The surface covered by this binder lies on a bacterial ATP-dependent DNA ligase, an enzyme that seals breaks in the DNA backbone, and it mixes charged strands with exposed loops. The binder is a nanobody, a single antibody domain that reaches its target mainly through three loops, CDR1, CDR2 and CDR3. Every structure and every ranking described here was computed; none was measured at the bench.

Target, DNA ligase (ATP): MADTIDAVVMGYDVGQGKRASFGIGDFLIGVYESDLDSFVTVAKVGTGLTDQEWREMKLKCQMSNVKSKPENYNVKKEMNCDHWVGPKIVVEILADEITKSPMHTSGYALRFPRLVTFREKKPQDATTVQELLNMFKLQQESR

Starting nanobody: EVQLVESGGGVVQPGGSLRLSCVASRIDISKLDIAWYRQTPGNQRDWLAYIGHTGSTEYADSVKGRFTVSRDNAKNTVYLQMNSLRPEDTALYYCIDEAGVYWGQGTLVTVSS

Co-folded model of the target and the binder:
Amino acid sequence: MADTIDAVVMGYDVGQGKRASFGIGDFLIGVYESDLDSFVTVAKVGTGLTDQEWREMKLKCQMSNVKSKPENYNVKKEMNCDHWVGPKIVVEILADEITKSPMHTSGYALRFPRLVTFREKKPQDATTVQELLNMFKLQQESR
Amino acid sequence: EVQLVESGGGVVQPGGSLRLSCVASRIDISKLDIAWYRQTPGNQRDWLAYIGHTGSTEYADSVKGRFTVSRDNAKNTVYLQMNSLRPEDTALYYCIDEAGVYWGQGTLVTVSS
């Protein structure tokens, strides 16, 4: 990817091994589908965070925790999470490339995704599905 | 700590085959979605293949039909079977969990006549 995206944290899984101490092993991210006012998935992310950023992510997720998947989250069963969070946490993500993927409801996967930083944005101001498609097309042209 | 270890690389003639292994230790690979990447010096990594914890697979166009990914959860292992190898497949090969948390040091594949 030549550029980053702004994605919404939708849920998380409990970690294995060393990361079990944080309570979060990875988190599911999505982009905004403006036509349906919904969120569609692009990746699970488990890297790019310092220990302090992992603690911050845990706190943000605890403050946003919900008992069930929000109705406007479009998530395939392969991307199910241990815990769901409301759409409040926006993160800047870099990845190696965008590929088409039937595992994600956006139609695309981010390969080797990693956190760059937390963003102070409303979830509706995150990257849209159309912007992600445009990034995918530009990626294919530069290959 | 590195908890995925690649092996099975080596030198092979064009048209040959190799099987790479990705062995997990102290973590349960049956819960992981695993991707294979390769890298040549001075270049960014190329994604090659994916196998999900459900058994679903995806392939990059450059390797589709030549490479096959599979898993053996009883051995805590994911495999990459590489057939019809070409000189341009020469690279360092990595297995990485899809979330980017676990990766190894890679295994070298050299395809030359």

Residues are numbered sequentially along each chain as shown. On the target, strand residues D13, D26, K44, D96 and R111 supply charge of both signs, the loop residue F112 offers an aromatic face, and two further loops contribute K77, E78 and M79, and S101, P102 and M103. In the starting model, binder residue E58 in CDR2 formed a salt bridge with R111 and a hydrogen bond to S101, while E98 in CDR3 also paired with R111. Framework residue R45 paired with D96, and Y37, W103 and I96 lay against F112. A99 in CDR3 sat against D26, K44 and V45, and CDR1 met Q16 through the backbone of D28. This design was the first parent.

The first round combined two CDR3 substitutions, G100S and V101W. In the parent, G100 only just reached T47 and F112, whereas V101 rested against G46. The double variant was predicted to bind much more weakly, and the parent was kept. The model could not place it reliably, so no new contacts can be described. Tryptophan is far bulkier than valine and may not have fitted beside G46.

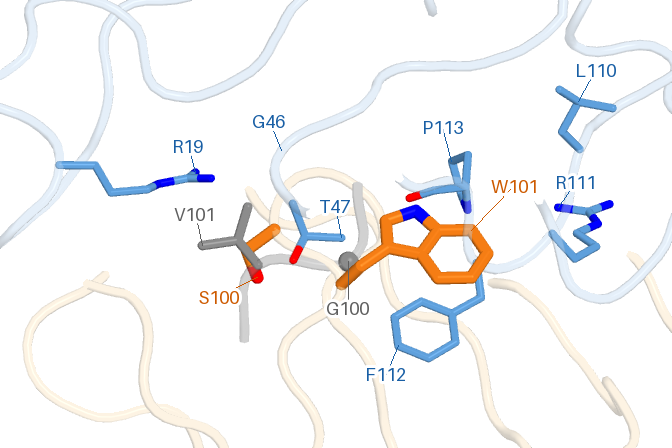
Close-up of G100S and V101W laid onto the earlier design's pose, with old side chains in gray, new ones in orange and target residues, including G46, T47 and F112, in blue. Only one of the repeated predictions is pictured each time, with dashes for its possible hydrogen bonds; the text counts only contacts that most of the models share.

The next round paired D28K in CDR1 with Y102N in CDR3. Both original residues met Q16, D28 through its backbone and Y102 through a side-chain hydrogen bond to the target's backbone. Predicted binding was much weaker, and the parent stood. The nanobody docked differently, and neither K28 nor N102 kept a lasting contact. Asparagine is shorter than tyrosine, which may have contributed to the loss at Q16.

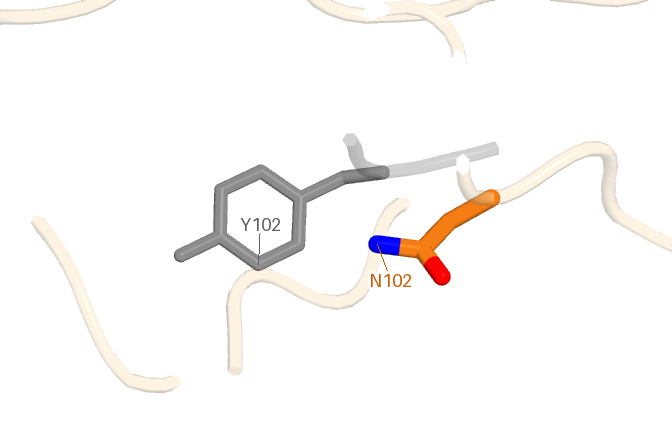
Close-up of Y102N, with the old binder laid onto the new pose and no target residue near enough to be drawn.

Two CDR2 substitutions followed, Y50T and H53R. Y50 had packed against M103 and H53 against E78. With both in place, the design was predicted to bind more tightly and became the new parent, carrying T50 and R53 forward. T50 made only slight contact with R111, and R53 lay near the like-charged K44. Elsewhere I27 gained contact with Q16, while Y37 and W47 lost some of theirs. These contacts do not explain the gain, and the two substitutions were not separated.

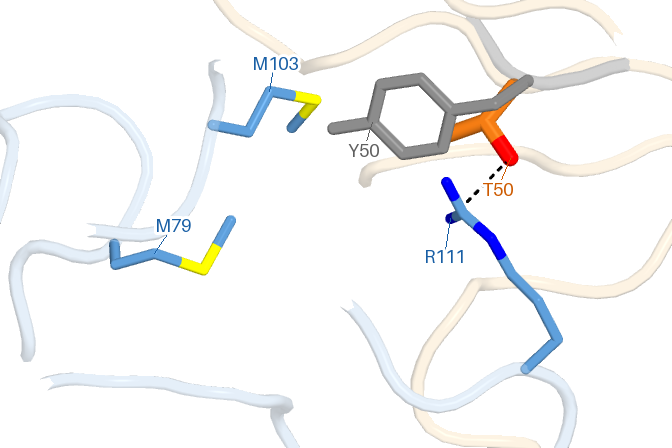
Close-up of Y50T, with target residues M79, M103 and R111.

From this parent, D33Y in CDR1 was joined to T54R in CDR2. D33 had come only marginally near E78, M79 and M103, and T54 had packed on E78. The pair was predicted to bind much more weakly, so neither was retained. Y33 nevertheless packed on K44, E78 and M79 and bonded to the backbone of E78, and R54 touched K77 and E78. Meanwhile Y37 lost its packing on F112 and Y102 its bond to Q16, losses that may have outweighed the local gains.

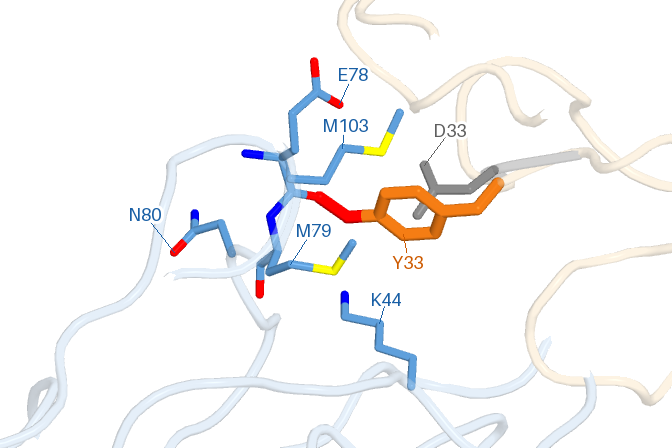
Close-up of D33Y, with target residues K44, E78, M79, N80 and M103.

I27L in CDR1 and E58R in CDR2 were then tested together. I27 packed on Q16; E58 held the salt bridge with R111, the hydrogen bond to S101, and packing on S101, P102 and M103. Much weaker binding was predicted, and the parent remained. No dependable placement emerged. Arginine at 58 would set positive charge against R111 where a salt bridge had been, a likely source of repulsion.

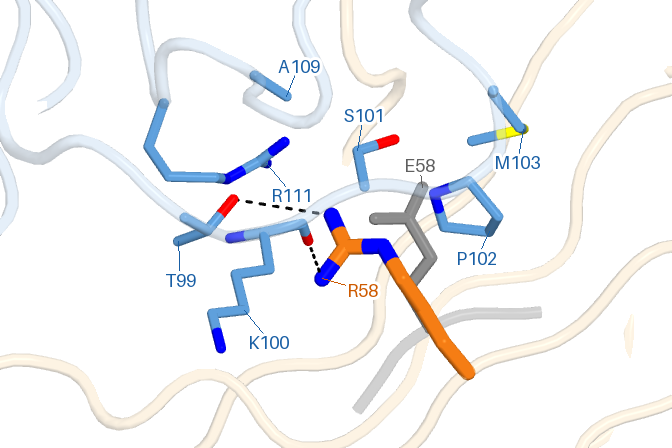
Close-up of E58R, with target residues T99, K100, S101, P102, M103, A109 and R111.

Another round placed D28E in CDR1 alongside G52P in CDR2. D28 held Q16 through its backbone, and G52 made only faint contact with M103. The variant was predicted to bind much more weakly and was set aside. Its docking was unresolved. Proline is more rigid than glycine and may have disturbed the loop, but the contacts alone do not show this.

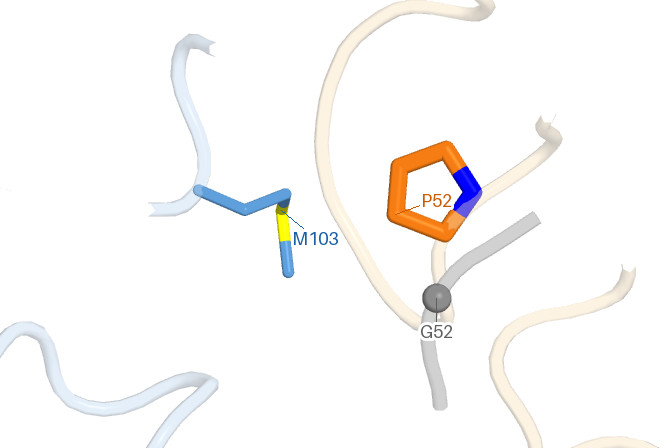
Close-up of G52P, with target residue M103.

Position 28 was revisited with D28H, now beside R53Q. The parent's D28 still made its backbone bond to Q16, and R53 still sat near K44. Once more the prediction was for much weaker binding, and the parent was unchanged. The complex could not be modelled with confidence. Removing a positive charge beside K44 might have been expected to help, so the contacts leave this result unexplained.

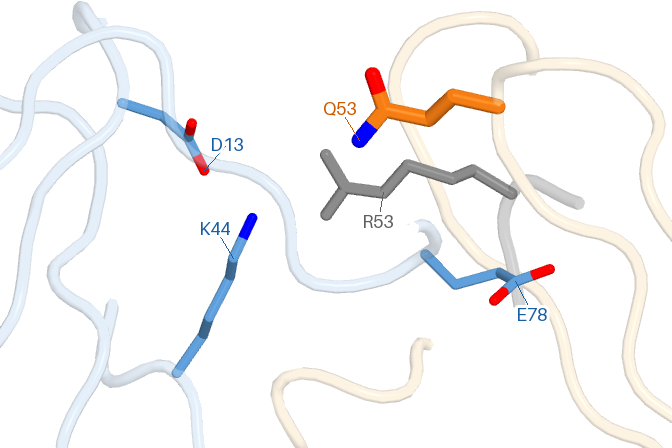
Close-up of R53Q, with target residues D13, K44 and E78.

S56Y in CDR2 and A99N in CDR3 came next. S56 bonded to E78 and packed on M103, while A99 packed on D26, K44 and V45 and shared a backbone-to-backbone hydrogen bond with G46. Together the substitutions were predicted to weaken binding greatly, and both were dropped. The variant had no trustworthy docked arrangement. Asparagine is larger and more polar than alanine, and may have suited that packed site poorly.

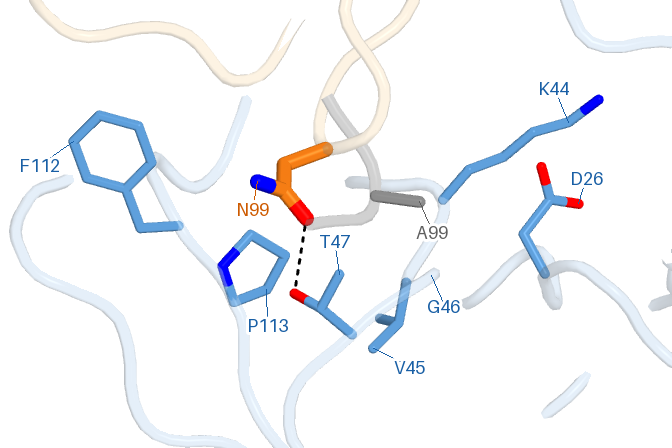
Close-up of A99N, with target residues D26, K44, V45, G46, T47, F112 and P113.

The following round changed the same CDR3 residue to histidine, A99H, and combined it with E58W. At stake were A99's packing and backbone bond, and E58's polar and charged links to S101 and R111. The double variant was predicted to bind more weakly, leaving the parent in place. The nanobody adopted another pose, in which W58 packed on E78, P102 and M103 and H99 on K44 and M79. Tryptophan's broad surface could not replace the negative charge facing R111, a plausible part of the loss.

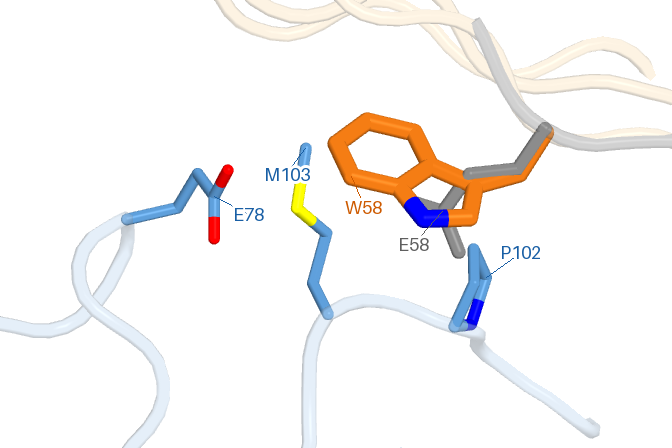
Close-up of E58W, with the old binder laid onto the new pose and target residues E78, P102 and M103.

D33Y returned with a smaller CDR3 change, A99S. D33 had made only marginal contact, whereas A99 was well packed. This pair, too, was predicted to bind more weakly and was not adopted. Y33 bonded to K44 and to the backbone of E78, and R53 gained salt bridges with D13 and D26. S99 kept the backbone bond to G46 and added one to T47, but lost A99's packing. Serine's polarity may have suited that site less well, and I96 also lost its contact with F112.

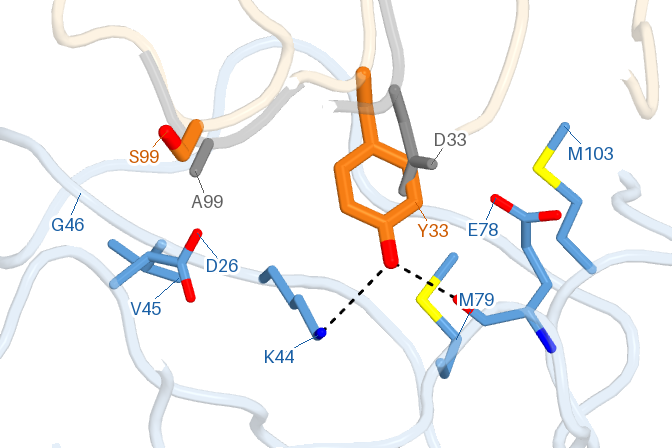
Close-up of D33Y and A99S, with target residues D26, K44, V45, G46, E78, M79 and M103.

Charge was removed at two places in the next round, through K31N in CDR1 and R53I in CDR2. K31 hardly met Q16, and R53 lay near K44. Predicted binding fell sharply, and the parent was retained. The variant's position on the target was uncertain. Isoleucine cannot form the salt bridges open to arginine, though the parent's R53 showed none, so the reason remains unclear.

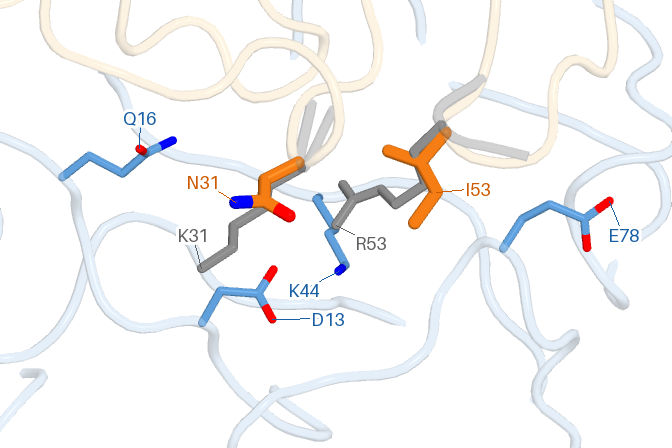
Close-up of K31N and R53I laid onto the earlier design's pose, with target residues D13, Q16, K44 and E78.

D28N was then combined with G52H. As before, D28 supplied a backbone bond to Q16, and G52 touched M103 only lightly. The outcome was a prediction of much weaker binding, with no change of parent. The pose shifted, N28 and H52 held no stable contacts, and E58 lost its packing on S101 and P102. That last loss probably mattered, though neither substitution can be blamed alone.

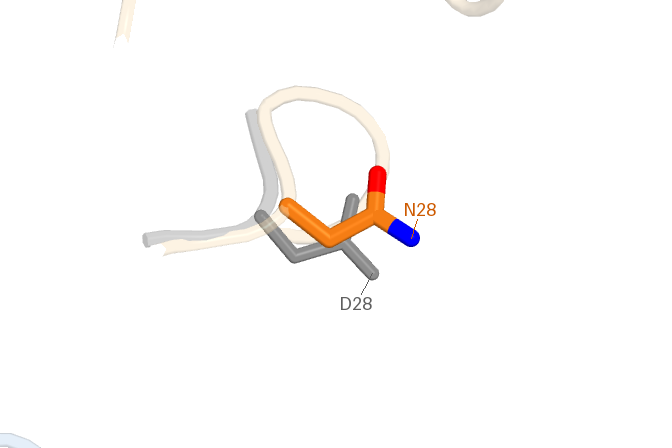
Close-up of D28N, with the old binder laid onto the new pose and no target residue near enough to be drawn.

Two tyrosines were introduced together, I27Y in CDR1 and T54Y in CDR2. I27 had packed on Q16 and T54 on E78. The resulting design was predicted to bind much more weakly, and the parent was carried on. No reliable complex was found. Both replacements are considerably larger than the originals, so crowding is a possible cause.

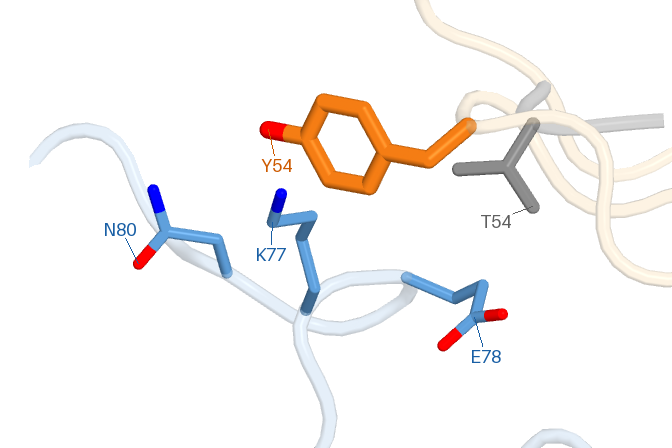
Close-up of T54Y, with target residues K77, E78 and N80.

D28I and R53Y formed the next pair, replacing the residue that bonded to Q16 through its backbone and the arginine near K44. They were predicted to weaken binding greatly and were discarded. The docking again remained unsettled. Since D28's listed bond came from its backbone, its side-chain chemistry offers no direct explanation, and the contacts at R53 do not supply one.

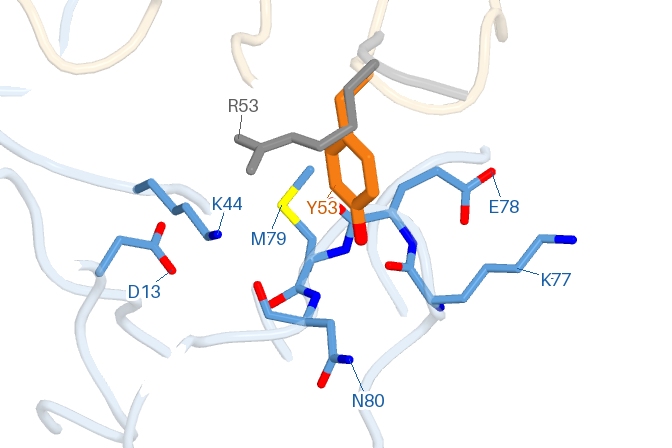
Close-up of R53Y laid onto the earlier design's pose, with target residues D13, K44, K77, E78, M79 and N80.

K31R was next tried with D33Y, both in CDR1. Neither K31, near Q16, nor D33, near E78, M79 and M103, had made more than glancing contact. The variant was predicted to bind more weakly, and the parent persisted. Yet R31 formed a salt bridge with D82, Y33 bonded to K44 and the backbone of E78, and R53 paired with D13. The added contacts do not account for the poorer ranking.

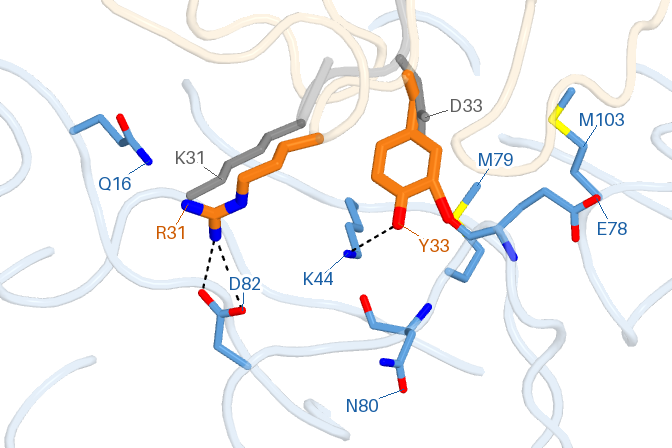
Close-up of K31R and D33Y, with target residues Q16, K44, E78, M79, N80, D82 and M103.

S56Y reappeared, this time with V101E in CDR3. S56 bonded to E78 and packed on M103; V101 packed on R19 and G46. Weaker binding was predicted, so the parent was kept. Y56 packed on E78, M79 and M103, and E101 on T47, while R53 gained salt bridges with D13 and D26. Against this, Y37 lost F112 and E58 lost its packing on S101 and P102, which may explain the decline.

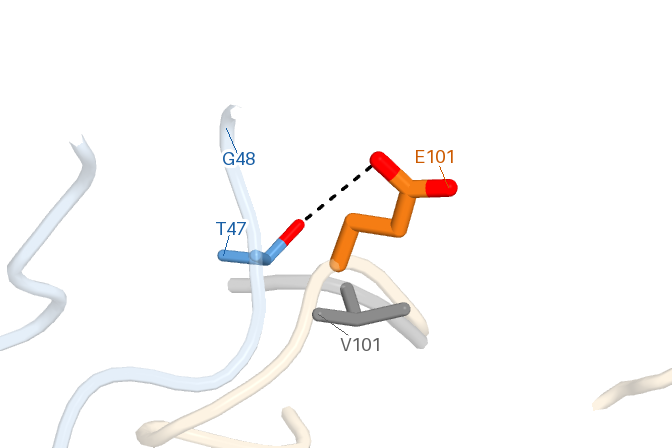
Close-up of V101E, with the old binder laid onto the new pose and target residues T47 and G48.

G52Y in CDR2 was paired with G100A in CDR3. Both glycines had made only faint contacts, G52 with M103 and G100 with T47. The double variant was predicted to bind more tightly and became the parent, adding Y52 and A100 to T50 and R53. Y52 packed on E78, M79 and M103, and A100 on T47 and F112. R53 now formed a salt bridge with D13, T54 reached K77, and S56 packed on E78. Both new side chains added packing surface, a likely benefit, but their shares cannot be separated.

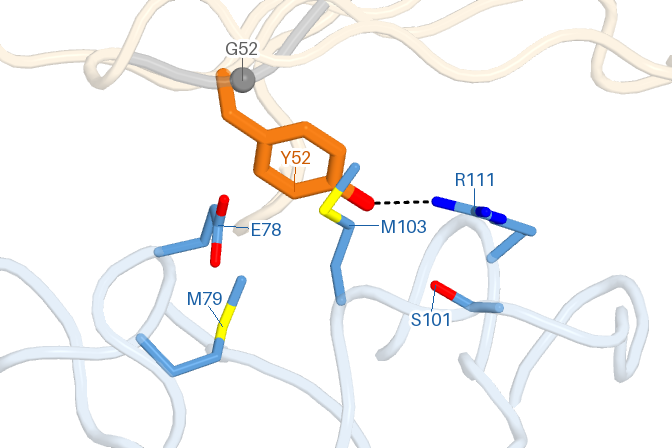
Close-up of G52Y, with target residues E78, M79, S101, M103 and R111.

On this parent, K31R and L32I were introduced side by side in CDR1. Both original residues came only slightly within reach of Q16. The pair was predicted to bind more weakly and was rejected. R31 packed on Q16, whereas I32 touched it no better than L32 had. R53 gained a salt bridge with D26 and V101 reached F112, but Y37 and I96 lost F112 and T54 lost K77. Reduced packing around F112 may have been the cost.

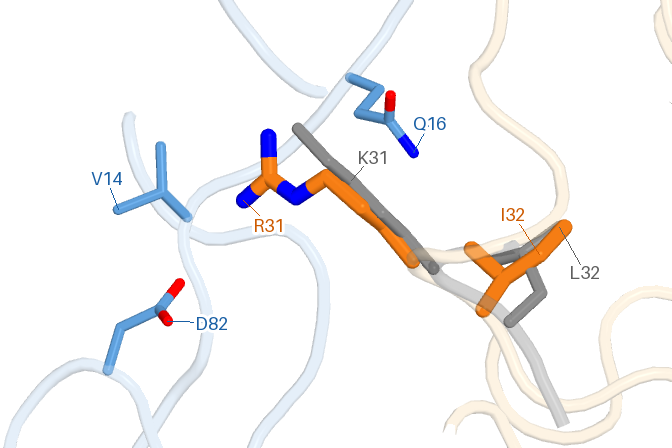
Close-up of K31R and L32I, with target residues V14, Q16 and D82.

The best design was therefore the parent carrying Y50T, G52Y, H53R and G100A. It was predicted to bind much more tightly than the starting nanobody, and its modelled interface was confident.

Final nanobody: EVQLVESGGGVVQPGGSLRLSCVASRIDISKLDIAWYRQTPGNQRDWLATIYRTGSTEYADSVKGRFTVSRDNAKNTVYLQMNSLRPEDTALYYCIDEAAVYWGQGTLVTVSS

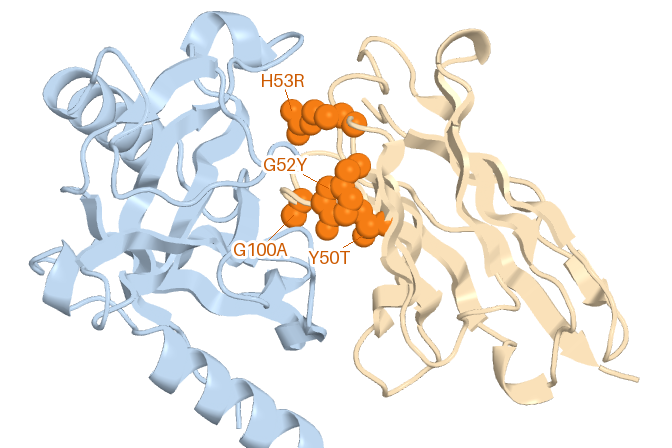
The whole final complex, with the target in pale blue, the binder in pale orange and the side chains that differ from the start shown as orange spheres.

What the predictions favor on this surface is a binder that matches its charges and fills its shallow contacts without disturbing the packed ones. An acid at position 58 suits R111 and S101; arginine and tryptophan there both accompanied weaker predictions. E98 also pairs with R111, and R45 with D96, while Y37 and I96 cover F112, though none of these four was itself varied. At 99, small, nonpolar alanine is favored over asparagine, histidine or serine, always with the caution that another residue changed too.

In CDR2, an aromatic tyrosine at 52 is favored for reaching E78, M79 and M103, whereas proline and histidine fared poorly in their pairs. Arginine at 53 can pair with D13, and glutamine, isoleucine and tyrosine all came with much weaker predictions. Small T54 and S56 are best left alone, since larger replacements never helped. In CDR3, alanine at 100 is favored and serine was not, while V101 is preferable to tryptophan or glutamate. In CDR1, I27 and D28 are best retained, although the contacts do not say why D28 tolerated no tested change. Finally, extra contacts are no guarantee: D33Y gained several each time it was tried, and each time the prediction was for weaker binding.